The target is an isochorismatase family protein from Streptococcus mutans: MSKALIVIDIQEGLINLEPYARGQFIENTQKVIQHFRQHQDEVIFFRHSEGEGLLATETANWQIYHELQPYPEEKIVNKFYNSIFKETGLKEYLDSKGIDKLTLLECRQNFVLMFLQKWLLNMAISLS

The starting design is a 63-residue minibinder: MRRYGGVTKANVDLVTQPDGRRTVRIDLYRPGKRPLVIELRADGVDERFAERVERILAEVFNQ

In silico complex, binder last:
């Protein structure tokens, strides 16, 4: 079984809005990332990106939260839509690696559910 | 009636990790293929979160 960890939108501007999540959530996220690294499984970071606003590209708020410290060889994908699949190449990449187990990690429950729903619908639509 | 990638069954579990944290595991079964496994990790995962997952699966696969 090939696995991938998708770390979604854990960015400076979003974590600073939710200070209660910082300590334990970030520590546990670090442990999950390290677990995937130790097993040589994929770790992919997504960064929500805007032309302007809180997550405008190249701003401090837009950066991946500094305590996550992505390795230089780890993929970082800038996304411009709520979907992690729209115009990102993620589905094709996961297919090319034969990945059949996916861990979606996001601080906010509503976004995790949105990503799940969009992934399921995208899977269904690609069959028609 | 099958609607999505030949998925015929979905299973949802609320899983308690060794450190006490809870995650949701989804197994999607497709004939002739290994199950597709999705794990959801977020802050505050509980039974209500798992119920929301079940509703999403029902909405996607029943329509």
């Amino acid at each position: 079984m090939s696995k991938a960890l998708i770390v979604i939108d854990i960015q400076e501007g979003l974590i600073n809005l939710e200070p209660y999540a910082r300590g334990q959530f970030i520590e546990n996220t670090q442990k999950v990332i390290q677990h995937f690294r130790q097993h040589q499984d994929e770790v992919i970071f997504f960064r929500h990106s805007e032309g302007e606003g809180l997550l405008a590209t190249e701003t401090a708020n837009w950066q991946i939260y500094h305590e996550l410290q992505p390795y230089p060889e780890e993929k970082i994908v800038n996304k411009f839509y709520n979907s992690i699949f729209k115009e990102t190449g993620l589905k094709e990449y996961l297919d090319s690696k034969g990945i059949d187990k996916l861990t979606l990690l996001e601080c906010r429950q509503n976004f995790v559910l949105m990503f799940l729903q969009k992934w399921l619908l995208n899977m269904a639509i690609s069959l028609s | 009636m099958r609607r999505y990638g030949g998925v015929t069954k979905a299973n949802v579990d609320l899983v308690t990790q060794p450190d006490g944290r809870r995650t949701v595991r989804i197994d999607l079964y497709r004939p002739g293929k290994r199950p597709l496994v999705i794990e959801l990790r977020a802050d505050g995962v509980d039974e209500r979160f798992a119920e929301r997952v079940e509703r999403i699966l029902a909405e996607v696969f029943n329509q």

The binder's fourth strand pairs with the target's backbone from D100 to C107, while its helix lies against a target helix bearing L113, Q117 and L120. All structures and binding outcomes here are computed, not measured. Each mutant is built on the template, meaning the best design so far, and substitutions always refer to binder residues.

Problem: Strand residue L36 touches target D100 and W119. In the helix, I56 meets target L113 and Q117, and L57 meets L120. Does L36→H + I56→Q + L57→G improve predicted recognition?

Solution: No, predicted recognition worsens, and no reliable pose emerges. Removing hydrophobic side chains probably costs packing, and glycine may loosen the helix.

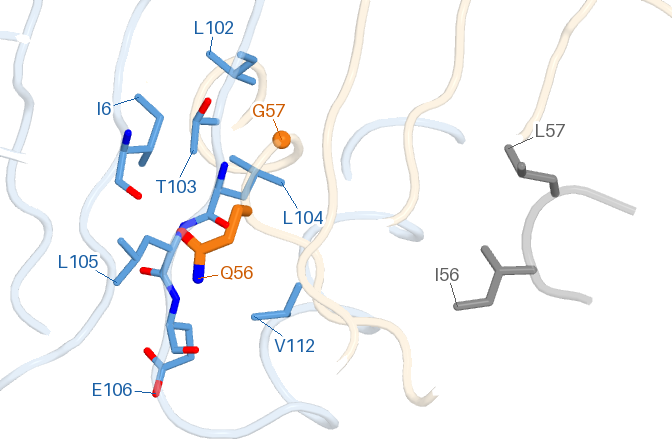
I56→Q and L57→G are laid onto the earlier pose near target L104 and V112, with old side chains gray, new ones orange and target residues blue. These views use one predicted model apiece and draw its polar contacts as dashes; only those that persist from model to model count as bonds in the text.

Problem: Does L36→M alone, replacing the leucine against target D100 and W119, compromise modelled binding?

Solution: No, it is predicted to roughly match the template, which stays. Methionine keeps the D100 contact but loses W119, apparently at little cost.

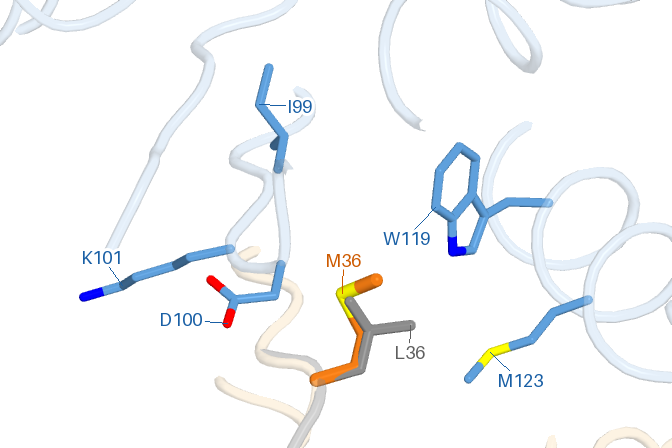
L36→M is shown with target D100, W119 and M123.

Problem: Next to L36, binder V37 pairs with the backbone of target D100 and L102 and touches K101. Helix residue F49 rests on target Q109 and L113. What is the predicted effect of L36→M + V37→T + F49→M on binding?

Solution: Positive, and this becomes the template. M36 touches target D100, L102 and W119, while T37 and M49 keep their predecessors' contacts. Since L36→M alone is neutral, the gain probably needs at least one of the other substitutions.

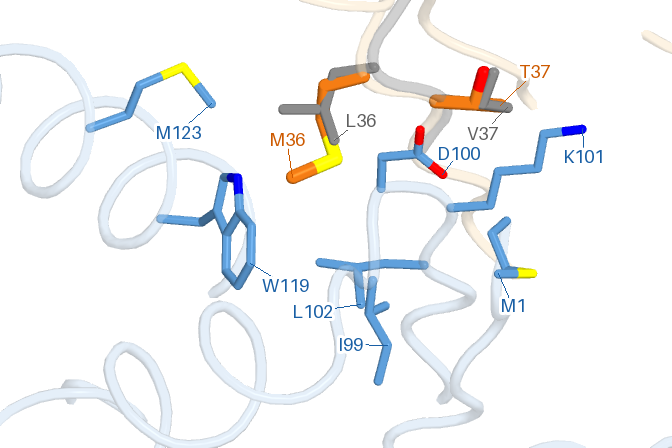
L36→M and V37→T appear beside target D100, K101, L102 and W119.

Problem: Strand residue R41 lies across target V32, T103 and L105, loop residue A42 touches Q109, and helix residue R52 hydrogen-bonds to N110. Does R41→K + A42→E + R52→Q bring stronger predicted binding?

Solution: No, predicted binding weakens sharply, leaving no dependable pose. Glutamate may sit poorly near target E106, or the arginines' reach may be missed.

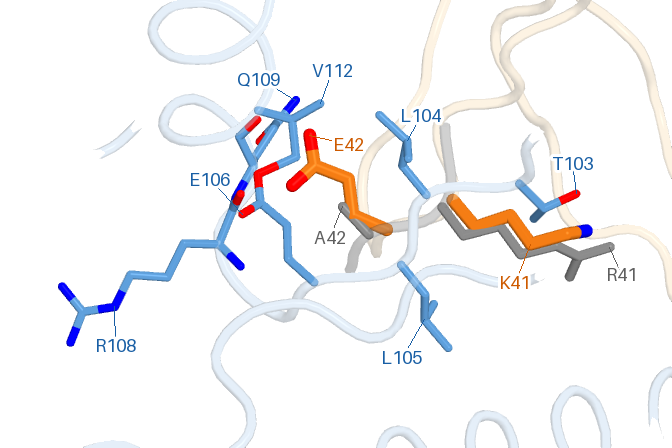
R41→K and A42→E are shown with target L105, E106 and Q109.

Problem: Loop residue R30 touches target L127, and strand residue T37 lies against target K101. Is R30→E + T37→R expected to gain or lose affinity?

Solution: It loses a great deal of predicted affinity, and its placement becomes uncertain. Repulsion between R37 and target K101 is plausible, though the charge reversal at binder position 30 could also matter.

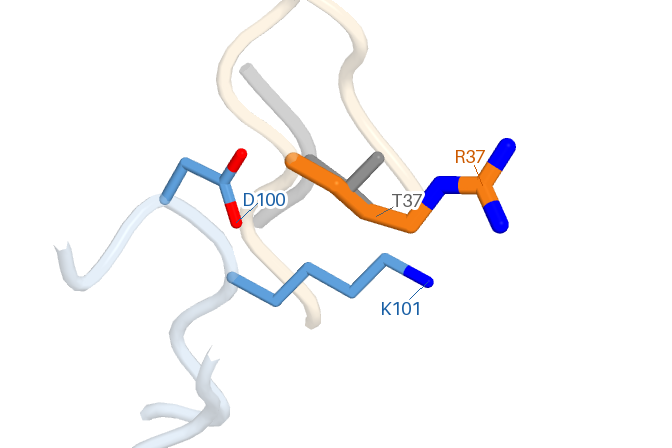
T37→R appears beside target D100 and K101.

Problem: On the binder's strands, Y4 has no lasting target contact, L28 touches target M123, and E39 hydrogen-bonds to T103. Does Y4→Q + L28→W + E39→L confer better modelled recognition?

Solution: No, modelled recognition is far worse. With no trustworthy pose, the cause stays open: tryptophan may crowd its neighbors, and leucine cannot supply the side-chain hydrogen bond.

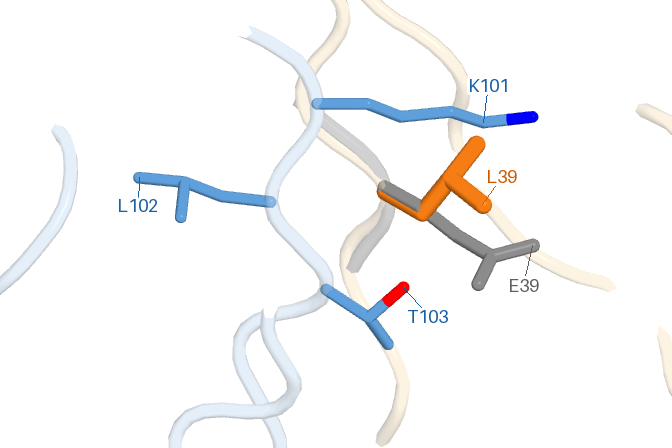
E39→L is shown with target K101, L102 and T103.

Problem: Binder R41 pairs with the backbone of target L104 and E106, just before A42 meets Q109. Does R41→Y + A42→V compromise predicted binding?

Solution: Yes, predicted binding suffers. Y41 keeps the pairing and reaches target F25 and N28, and V42 adds C107, R108 and V112. However, binder D43 loses its backbone hydrogen bonds to target C107 and Q109, suggesting that the extra packing comes at the loop's expense.

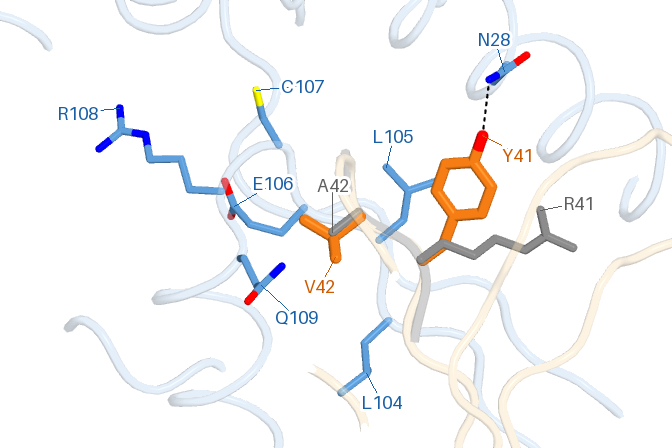
R41→Y and A42→V appear among target N28, L105, C107 and Q109.

Problem: Strand residue R3 makes no persistent target contact, while loop residue G44 hydrogen-bonds through its backbone to target Q109. How does R3→M + G44→N affect computed binding?

Solution: Neutral, so the template stays. M3 remains off the interface, and N44 keeps the bond, which needs no particular side chain. Binder D43 loses its own bond to Q109 without evident cost.

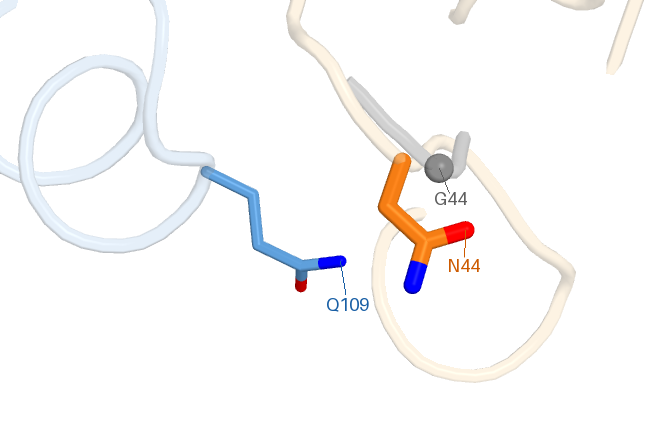
G44→N is shown beside target Q109.

Problem: Loop residue D43 makes backbone hydrogen bonds with target C107 and Q109. Does D43→M bring stronger predicted binding than the template's?

Solution: Yes, stronger binding is predicted, and the substitution is carried forward. M43 keeps both bonds and nestles against target A21, F25 and C107. A flexible nonpolar side chain probably suits this hydrophobic patch better than a charged aspartate.

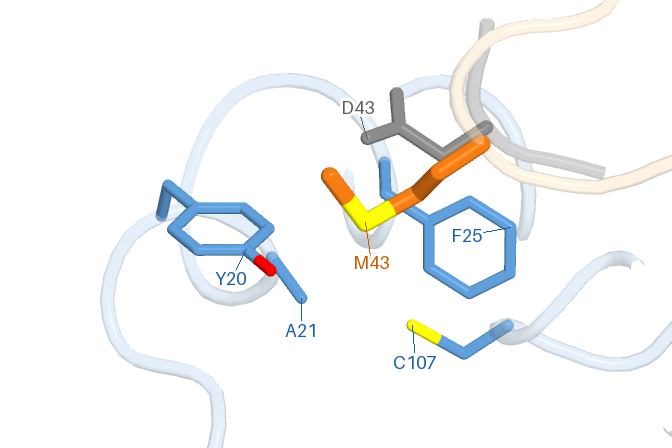
D43→M appears with target Y20, A21, F25 and C107.

Problem: Binder A42 and M49 both touch target Q109, and M49 also meets L113. Does A42→M + M49→S gain or lose predicted affinity?

Solution: It loses predicted affinity heavily, with no convincing pose. Serine may be too small and polar to cover L113, and methionine may overfill the space at the start of the loop.

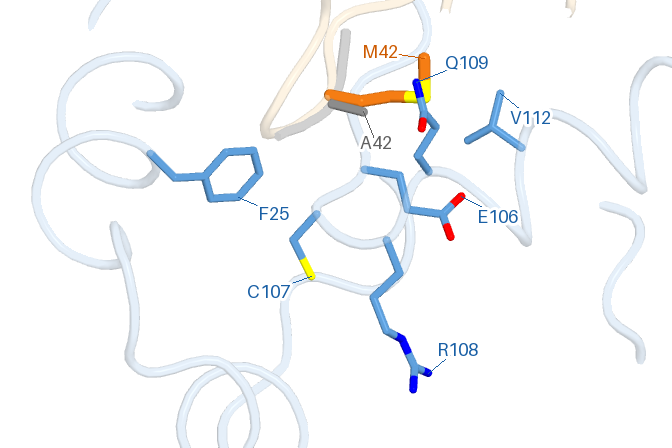
A42→M is shown with target E106, Q109 and V112.

Problem: Loop residue G6 has no stable target contact, strand residue R21 rests on target N28, and helix residue E59 hydrogen-bonds to Q117. Does G6→N + R21→S + E59→R improve computed recognition?

Solution: Yes, computed recognition improves, and all three join the template. N6 stays off the interface, S21 only grazes target N28, and R59 still bonds to Q117. These contacts do not explain the gain.

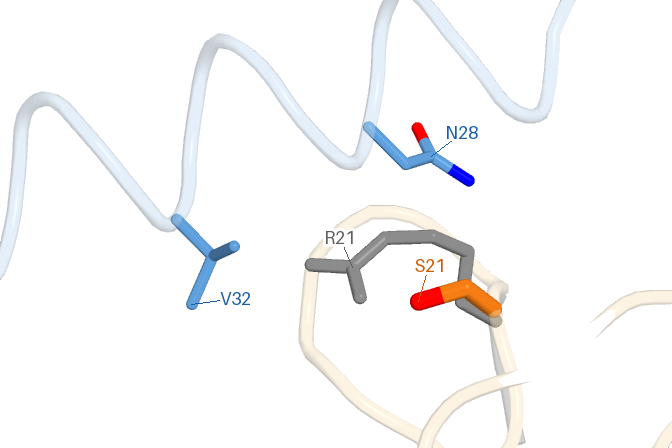
R21→S appears near target N28 and V32.

Problem: Binder A42 sits against target Q109, and M49 against Q109 and L113. Does A42→F + M49→Y compromise modelled binding?

Solution: Yes, modelled binding weakens. F42 still touches Q109, while Y49 keeps L113 and hydrogen-bonds to the backbone of target F111. But the pose shifts, separating binder I26, L28 and M36 from target L116, M123 and W119, respectively. The rings may force a fit that new contacts elsewhere cannot make up for.

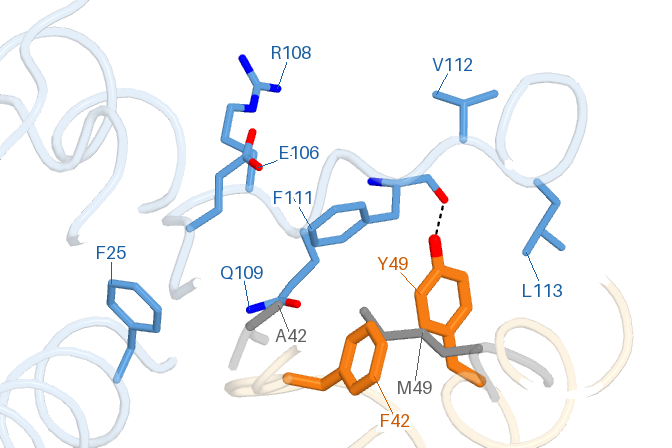
A42→F and M49→Y are shown with target Q109, F111 and L113.

Problem: Binder E39 hydrogen-bonds to target T103, I56 touches L113 and Q117, and R59 bonds to Q117. What is the predicted effect of E39→L + I56→N + R59→K on binding?

Solution: Negative. L39 keeps the strand pairing without the T103 bond, N56 loses L113, and K59 has no lasting contact. Binder R52 and V60 also let go of target N110 and L120, suggesting a less well seated helix.

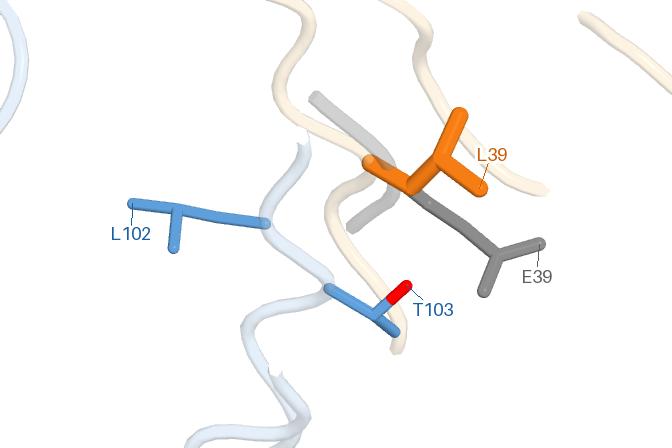
E39→L appears beside target L102 and T103.

Problem: Strand residue I38 touches target L104, L116 and W119, and its neighbor E39 bonds to T103. Does I38→M + E39→T bring stronger computed binding?

Solution: No, computed binding about matches the template, which is retained. M38 reaches the same residues, and T39 keeps the backbone pairing but loses the T103 hydrogen bond. That bond therefore looks dispensable here.

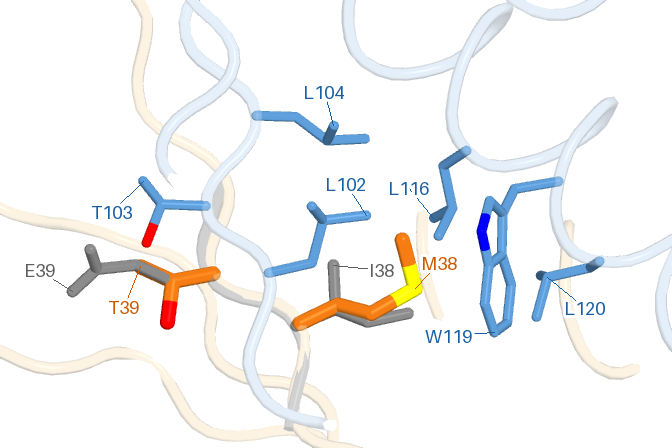
I38→M and E39→T are shown with target T103, L104, L116 and W119.

Problem: On the binder's second strand, V7 only brushes target M123, and K9 has no consistent target partner. Is V7→G + K9→R expected to gain or lose affinity?

Solution: It gains predicted affinity and becomes the template. Neither new residue holds a target contact. Elsewhere, binder R30 picks up target M123 and I38 loses L104, so the effect may be indirect, but the contacts leave it unexplained.

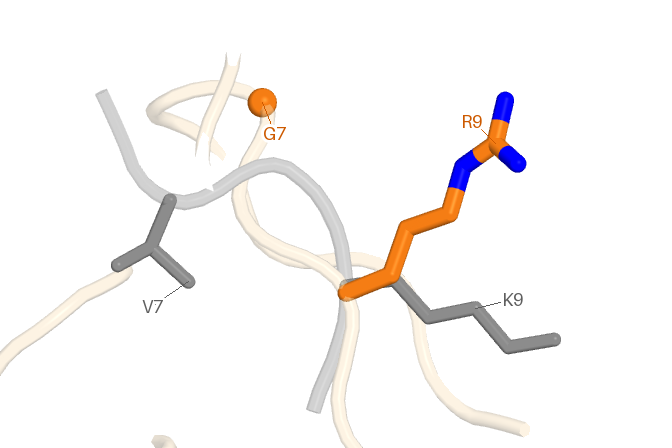
V7→G and K9→R are shown with the old binder laid onto the new pose and no target residue close enough to draw.

Problem: Loop residue D19 skims target N28, binder M36 touches D100 and W119, and R52 meets N110 and L113. Does D19→L + M36→H + R52→N confer better predicted recognition?

Solution: No, predicted recognition worsens. L19 reaches target K31 and H36 adds M123, but N52 lacks the hydrogen bond to N110, and binder I38 loses L116. Those losses may outweigh the additions.

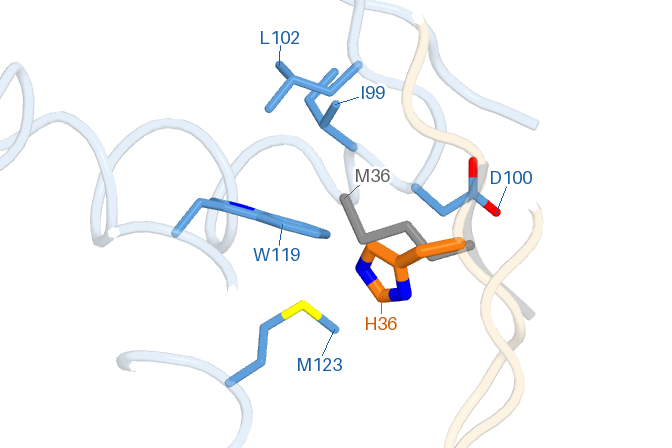
M36→H appears with target D100, W119 and M123.

The best design, predicted to bind far better than the start, carries G6→N + V7→G + K9→R + R21→S + L36→M + V37→T + D43→M + F49→M + E59→R: MRRYGNGTRANVDLVTQPDGSRTVRIDLYRPGKRPMTIELRAMGVDERMAERVERILARVFNQ

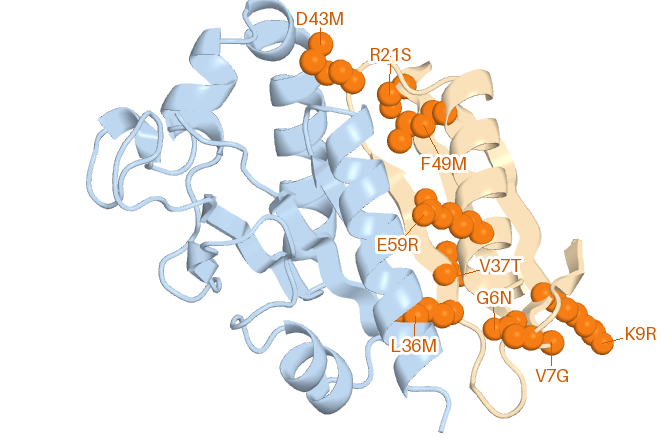
The whole final complex shows the target in pale blue and the binder in pale orange, with side chains that differ from the start as orange spheres.

So what does this target want? The predictions favor a binder strand whose positions 37, 39 and 41 pair with the target's backbone, followed by a loop that hydrogen-bonds to target C107 and Q109. The clearest side-chain lesson is methionine at binder position 43, against the hydrophobic patch around target A21 and F25, the only gain traced to a single substitution.

They also favor nonpolar side chains at binder positions 36, 38 and 40, facing target V112, L116 and W119, and at helix positions 49, 56, 57, 60 and 61, covering target L113, L120 and L121. Alanine appears to suit binder position 42, and arginine at 52 has the length to reach target N110.

The predictions argue against enlarging binder position 42, putting polar residues or glycine on the helix's hydrophobic face, shortening R52, using histidine at 36, or placing arginine at 37 beside target K101. Each of these warnings comes from mutants with several substitutions, so the individual blame is uncertain. Added contacts do not by themselves improve predicted binding when the loop's hydrogen bonds or the existing packing give way.